# Side-chain replacements in a minibinder against a core-binding domain protein

The target is a core-binding (CB) domain-containing protein from Agaricomycetes.

Target sequence: MISSSVRSRQPAREPWSLERLLLGRALALDHALDSSTHASYSSALNSYLAFCQLHHFPLDPTPDTLSLYVVFQSHHIEPRSVDAYLSGICSELEAFYPAARANRRSPLVARTLKGCKR

Starting binder sequence: SEEALIELIEEIAVNYARFQRPLKMLANIAEEIIDDPDPENPPEDVEQIEELMEQLIRAFLRYVKKKIEEFLAQ

Here is the predicted structure of the unmutated complex.
Amino acid sequence: MISSSVRSRQPAREPWSLERLLLGRALALDHALDSSTHASYSSALNSYLAFCQLHHFPLDPTPDTLSLYVVFQSHHIEPRSVDAYLSGICSELEAFYPAARANRRSPLVARTLKGCKR
Amino acid sequence: SEEALIELIEEIAVNYARFQRPLKMLANIAEEIIDDPDPENPPEDVEQIEELMEQLIRAFLRYVKKKIEEFLAQ
Repeated sequence: MISSSVRSRQPAREPWSLERLLLGRALALDHALDSSTHASYSSALNSYLAFCQLHHFPLDPTPDTLSLYVVFQSHHIEPRSVDAYLSGICSELEAFYPAARANRRSPLVARTLKGCKR
Repeated sequence: SEEALIELIEEIAVNYARFQRPLKMLANIAEEIIDDPDPENPPEDVEQIEELMEQLIRAFLRYVKKKIEEFLAQ
């Protein structure tokens, strides 16, 4: 007798290989953000990369670079939106630049953002 | 252990996918400069995109090296 799962009264669930399960989990972890958050973070990341290119800055989101980005971007968008853009930049780059979130919270960046919100 | 190695590979694969997003964005910025140059960002500035891409690649490789070192220290 070959497989009985095809003849069951309820739909049989085919087992997945461990490899397929791990790949599915990796893709789900990459897509944990909803679609509007993904779009916002992509806009934030693109604006930061363009800023670094235009001003000849390295990509490393140091307090110096982030504070200058805040000043520049505050002339193009509402300063409240710049705060959200910093969140997106950190979310996109923190694996590669582990200090990104700490740098965002540094006194230089925080005071610069507060000043721009005036 | 085999399970720990598989988890390491999965985490690196997720972050490889994330790493490719800014890399592709840098390439798109270079295309925009070439296709629609302006006086403040002339076409010759495209060469620094390669430097920025290299910085990003090195940052990803540093991440991978750190993860491998952490795994081997277990």

All structures and binding effects described here come from computational prediction, not from measurement.

## I6F

The first candidate carries I6F, in the binder's first helix, and the replacement is predicted to be neutral. Ile6 rests against target Leu22, whereas the larger phenylalanine meets target Leu18. Trading one hydrophobic contact for another apparently brings no net gain. The starting design remains the reference, the best design so far, on which each new candidate is built.

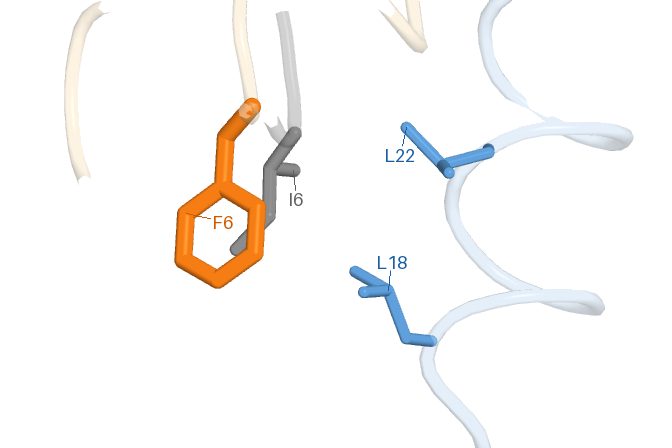
I6F near target Leu18 and Leu22, with the old side chain in gray, the new one in orange and target residues in blue. The close-ups each come from a single predicted structure, whose polar contacts are dashed; the description keeps to bonds found in a majority of the models.

## Q48H

In the second helix, Q48H leaves predicted affinity about the same. Gln48 lies against target Gln53 and His56. Histidine keeps these contacts and adds hydrogen bonds to the target backbone at Cys52 and Phe57. Binder Leu52 and Leu56 gain contact with target Pro58 and Leu59, respectively, while binder Asn41 loses target Leu54. Added hydrogen bonds do not guarantee an advantage, and the reference stands.

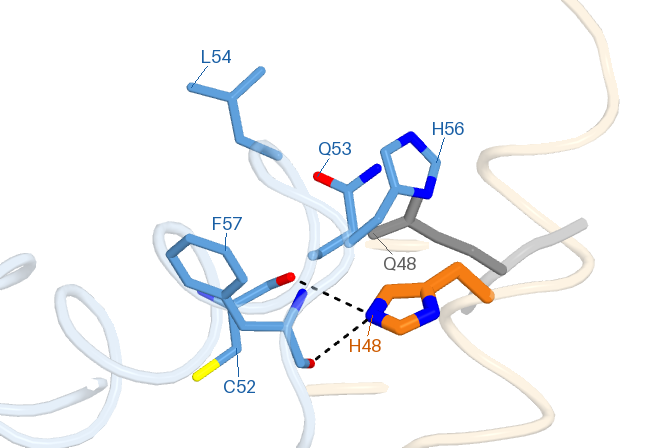
Q48H with target Cys52, Gln53, Leu54, His56 and Phe57.

## Y63F

Y63F removes a hydroxyl group from the second helix and is predicted to be neutral. Tyr63 sits against target Phe96, while phenylalanine only grazes that residue and its neighbor Ala95. Binder Gln48 also loses contact with target Gln53. The looser packing seems to be tolerated, but the replacement is not kept.

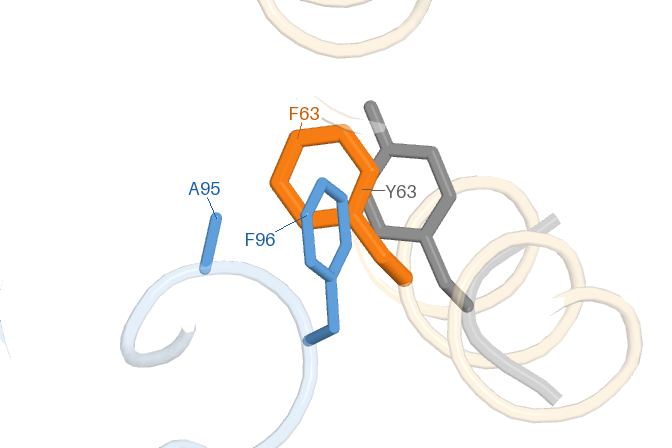
Y63F beside target Ala95 and Phe96.

## E10D

Predicted affinity holds steady with E10D, in the first helix. Glu10 lies along target Leu22 and Arg25 and forms a salt bridge with the arginine. Aspartate, one methylene shorter, keeps the bridge but gives up the packing, and binder Gln48 loses target Gln53. That packing appears to contribute little. The reference is unchanged.

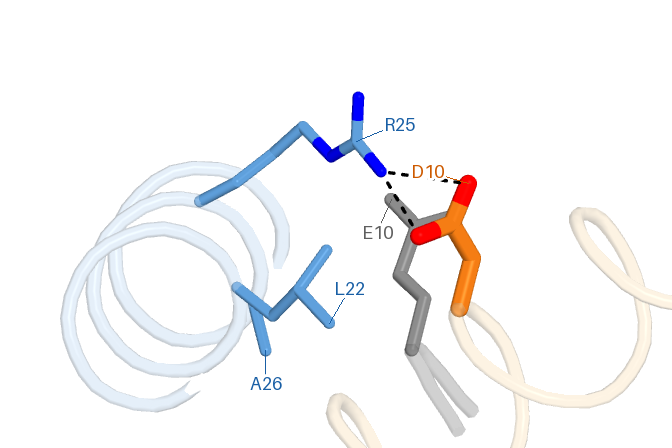
E10D with target Leu22, Arg25 and Ala26.

## R21Y

With R21Y, in the first helix, predicted affinity falls. Arg21 forms salt bridges with target Asp30 and Glu92. Tyrosine instead contacts target His38 and Ser42, hydrogen bonding to the serine. These new interactions probably cannot repay the loss of a positive charge beside acidic residues, and the binder keeps Arg21.

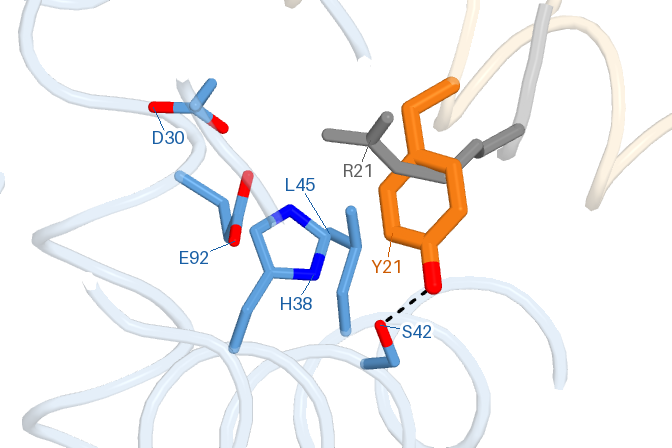
R21Y among target Asp30, His38, Ser42, Leu45 and Glu92.

## Q48Y

Q48Y, in the second helix, is predicted to be beneficial. Tyrosine retains the glutamine's contacts with target Gln53 and His56, extends the packing to Phe57, and hydrogen bonds to the backbone of His56 and Phe57. Elsewhere, binder Leu56 gains target Leu59, and binder Gln55 loses target Pro58.

Histidine at this position also offers a ring, backbone hydrogen bonds and the new Leu56 contact, yet is predicted to be neutral. Tyrosine's advantage may therefore lie in its longer reach and its fit against target Phe57. This candidate becomes the reference.

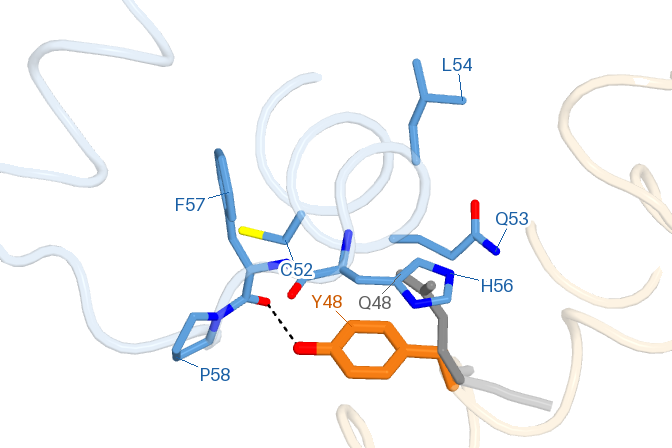
Q48Y beside target Cys52, Gln53, Leu54, His56, Phe57 and Pro58.

## I49E

At the next position along the second helix, I49E is predicted to be deleterious. Both isoleucine and glutamate touch target Gln53. Around them, binder Ile29 gains target Gln53 and binder Gln55 regains target Pro58, while binder Asn41 and Leu56 lose target Leu54 and Leu59, respectively. These mixed changes give no clear explanation, although stripping water from a carboxylate in a packed position may be costly. Ile49 stays.

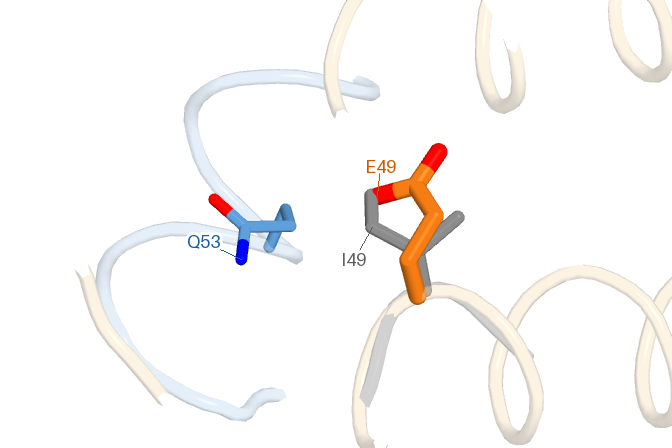
I49E next to target Gln53.

## D35N

D35N removes a negative charge from the first helix, with essentially no effect on predicted affinity. Neither aspartate nor asparagine makes lasting contact with the target, which is consistent with this result. A new contact between binder Ala13 and target Leu22 brings no evident benefit, so the Q48Y design remains the reference.

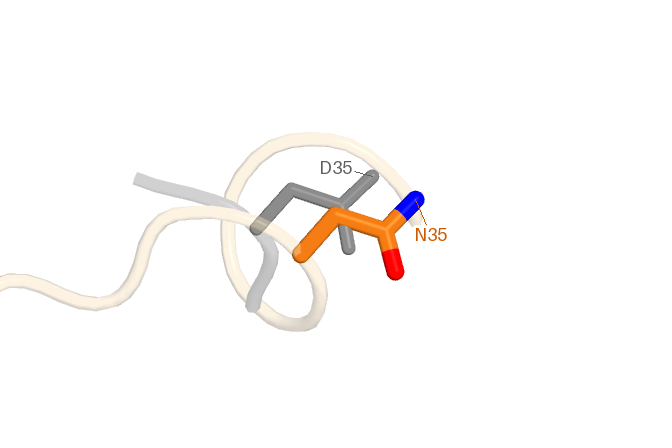
D35N, with no target residue near enough to be drawn.

## K24R

The replacement K24R, also in the first helix, is predicted to be neutral. Lysine and arginine carry the same charge, and neither engages the target consistently. Arginine's extra hydrogen-bonding capacity seems to find no partner here, and the candidate is set aside.

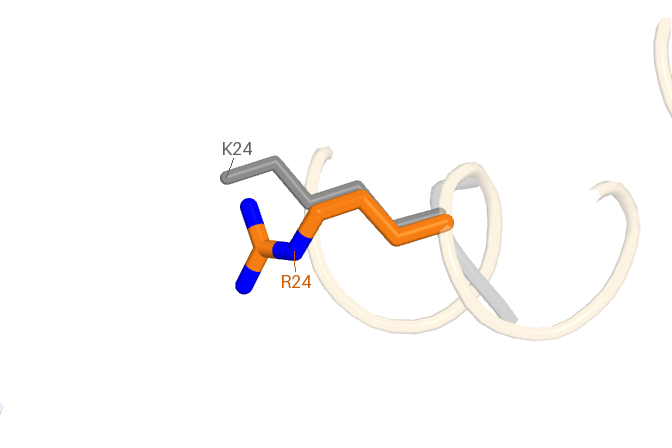
K24R, with no target residue within drawing range.

## A13R

A13R puts a long, charged side chain on the first helix, and predicted affinity stays level. Ala13 only brushes target Ala26, and arginine makes similarly faint contact with target Leu23. The salt bridge between binder Arg18 and target Asp30 is lost without an evident penalty. Position 13 appears peripheral, and the reference keeps alanine.

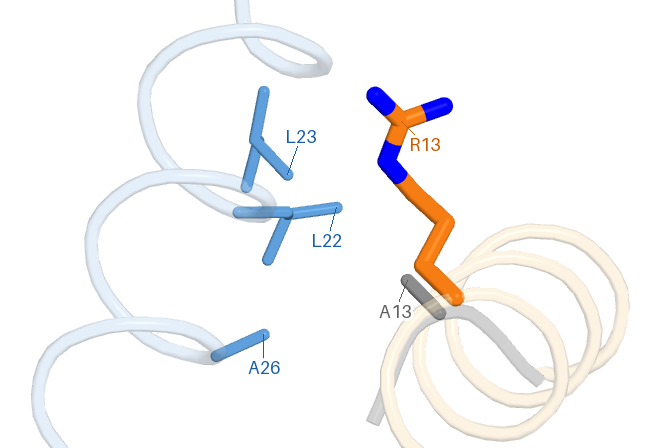
A13R near target Leu22, Leu23 and Ala26.

## I6V

Shortening a first-helix side chain through I6V is predicted to be neutral. In the current reference, Ile6 only skims target Arg25, and valine has no persistent target contact. Together with I6F, this suggests that hydrophobic bulk matters little at this position. The replacement is not carried forward.

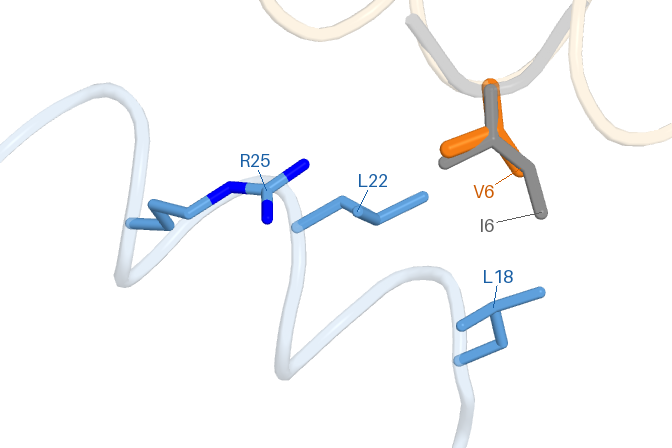
I6V with target Leu18, Leu22 and Arg25.

## N41R

In the loop between the binder's helices, N41R leaves predicted affinity much as it is. Asn41 hydrogen bonds to target Gln53 and leans on target Leu54. Arginine preserves the hydrogen bond but not the leucine contact. Either polar side chain seems able to serve the target glutamine, and the reference retains asparagine.

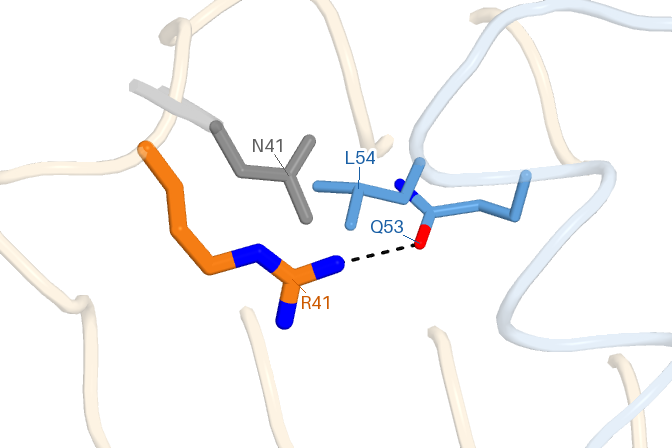
N41R beside target Gln53 and Leu54.

## R18D

R18D reverses a charge on the first helix, and predicted affinity falls. Arg18 forms a salt bridge with target Asp30, whereas aspartate brings a negative charge close to both Asp30 and Glu92 of the target. Binder Arg21 also loses its hydrogen bond to target Ser42, and binder Ile33 loses target Gln53.

Since A13R loses the same salt bridge at no apparent cost, repulsion between like charges is a likelier cause than the missing bridge alone. Arg18 is retained.

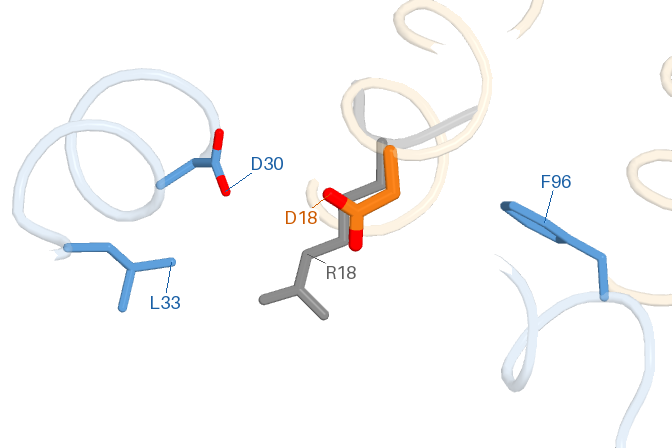
R18D with target Asp30, Leu33 and Phe96.

## R21Y in the Q48Y background

The first-helix replacement R21Y, now made with Tyr48 present, is predicted to be deleterious. In this reference, Arg21 hydrogen bonds to target Ser42 and forms a salt bridge with target Glu92. Tyrosine keeps the hydrogen bond and lies against target Leu45 and Glu92, but cannot pair with the glutamate's charge. Binder Asn41 also loses target Leu54. Both R21Y candidates give up the Glu92 salt bridge, which suggests that positive charge matters here. The arginine stays.

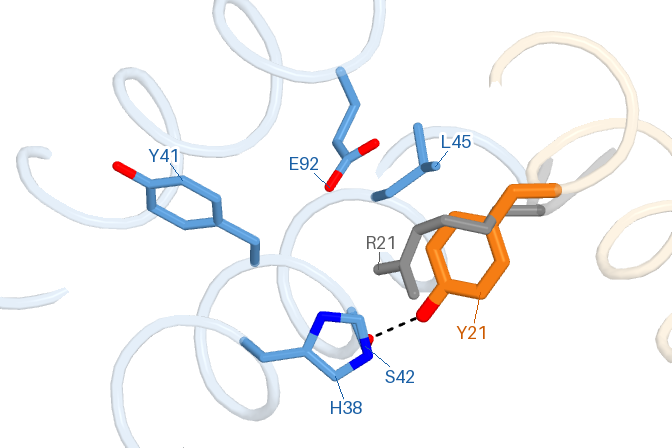
R21Y among target His38, Tyr41, Ser42, Leu45 and Glu92.

## Q55N

Predicted affinity falls when Q55N shortens an amide side chain in the second helix. Gln55 hydrogen bonds to the backbone of target Leu59, while asparagine bonds to target Tyr97 instead. Binder Ala59 gains target Phe96, but binder Leu56 loses target Leu59. Glutamine's length is probably needed to reach the target backbone, and the reference keeps it.

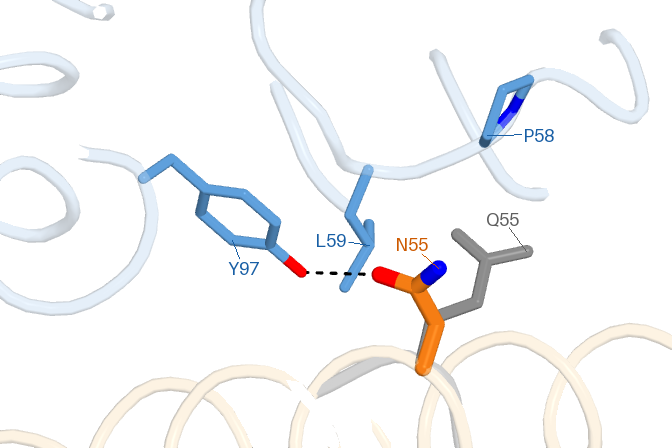
Q55N near target Pro58, Leu59 and Tyr97.

## P22I

With P22I, within the first helix, predicted affinity rises. Proline and isoleucine both contact target Leu45, so the direct partner is unchanged. One turn away, however, binder Arg18 now lies against target Glu92 and Phe96 and forms a salt bridge with the glutamate. Binder Arg21 loses its hydrogen bond to target Ser42.

Proline lacks the backbone amide hydrogen that a regular helix uses. Removing it may let this segment settle differently against the target, while isoleucine supplies a larger hydrophobic surface. This candidate, carrying Q48Y and P22I, becomes the reference.

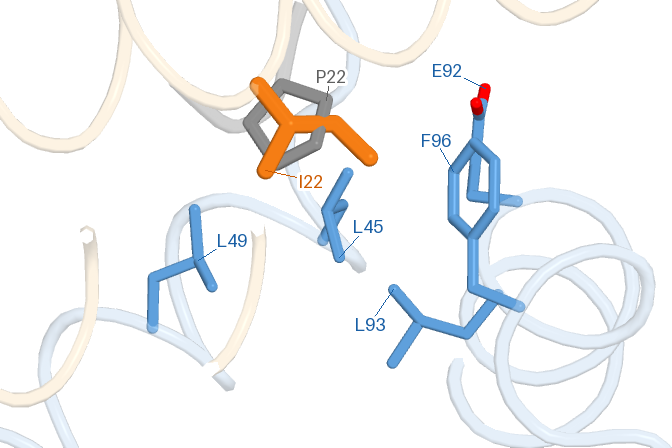
P22I with target Leu45, Leu49, Glu92, Leu93 and Phe96, the old binder superimposed on the new pose.

## K66R

K66R, late in the second helix, is predicted to be neutral. Lys66 makes only glancing contact with target Pro98. Arginine settles against that proline and hydrogen bonds to the backbone of target Ala95. The added contacts do not explain the unchanged outcome, though ordering a flexible side chain at the interface edge may offset their value. The replacement is not adopted.

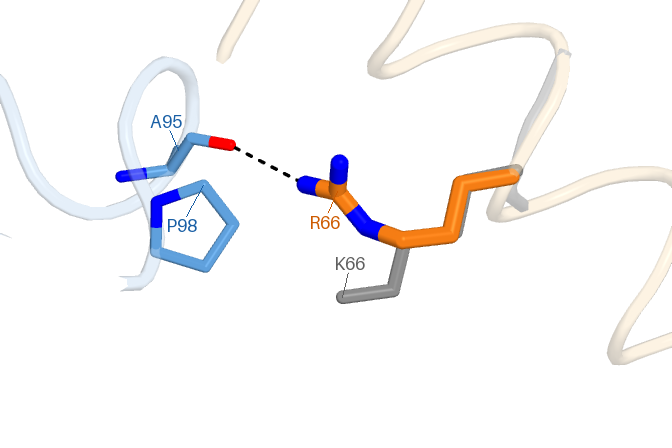
K66R beside target Ala95 and Pro98, the old binder superimposed on the new pose.

## The resulting design

The best design overall combines Q48Y and P22I. Its predicted affinity is higher than that of the starting binder, and its interface is modelled with confidence.

Final binder sequence: SEEALIELIEEIAVNYARFQRILKMLANIAEEIIDDPDPENPPEDVEYIEELMEQLIRAFLRYVKKKIEEFLAQ

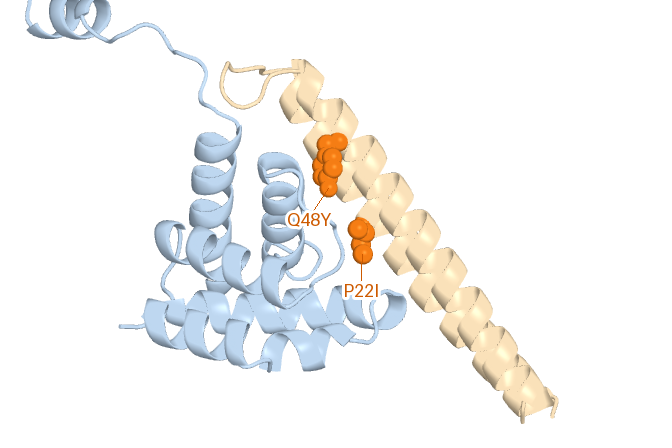
The whole final complex, with the target in pale blue, the binder in pale orange and side chains that differ from the start as orange spheres.

## What this target wants from a binder

The predictions favor a largely hydrophobic binding face. On the binder's first helix, Ile22, Met25, Leu26 and Ile29 cover the target surface around Leu45, Leu49 and Ala50. On the second, Leu52 and Leu56 meet target Leu59, and Ala59 meets target Tyr97. Binder Asn15, Arg18, Leu56, Phe60 and Tyr63 surround target Phe96, while Ile33, Asn41, Tyr48, Ile49 and Leu52 gather around target Gln53. Many of these positions are never varied, so their roles rest on the modelled contacts alone.

Among the side chains compared, the predictions favor isoleucine over proline at binder position 22, and tyrosine at 48, where it combines packing with backbone hydrogen bonds to the target loop at His56 and Phe57. They also favor glutamine at 55, long enough to reach the backbone of target Leu59, and positively charged arginines at 18 and 21, facing target Glu92.

They argue against an acidic residue at 18 or 49, tyrosine in place of the charge at 21, and a shorter amide at 55. The replacements tried at binder positions 6, 10, 13, 24, 35, 41, 63 and 66 are tolerated, but offer no predicted gain.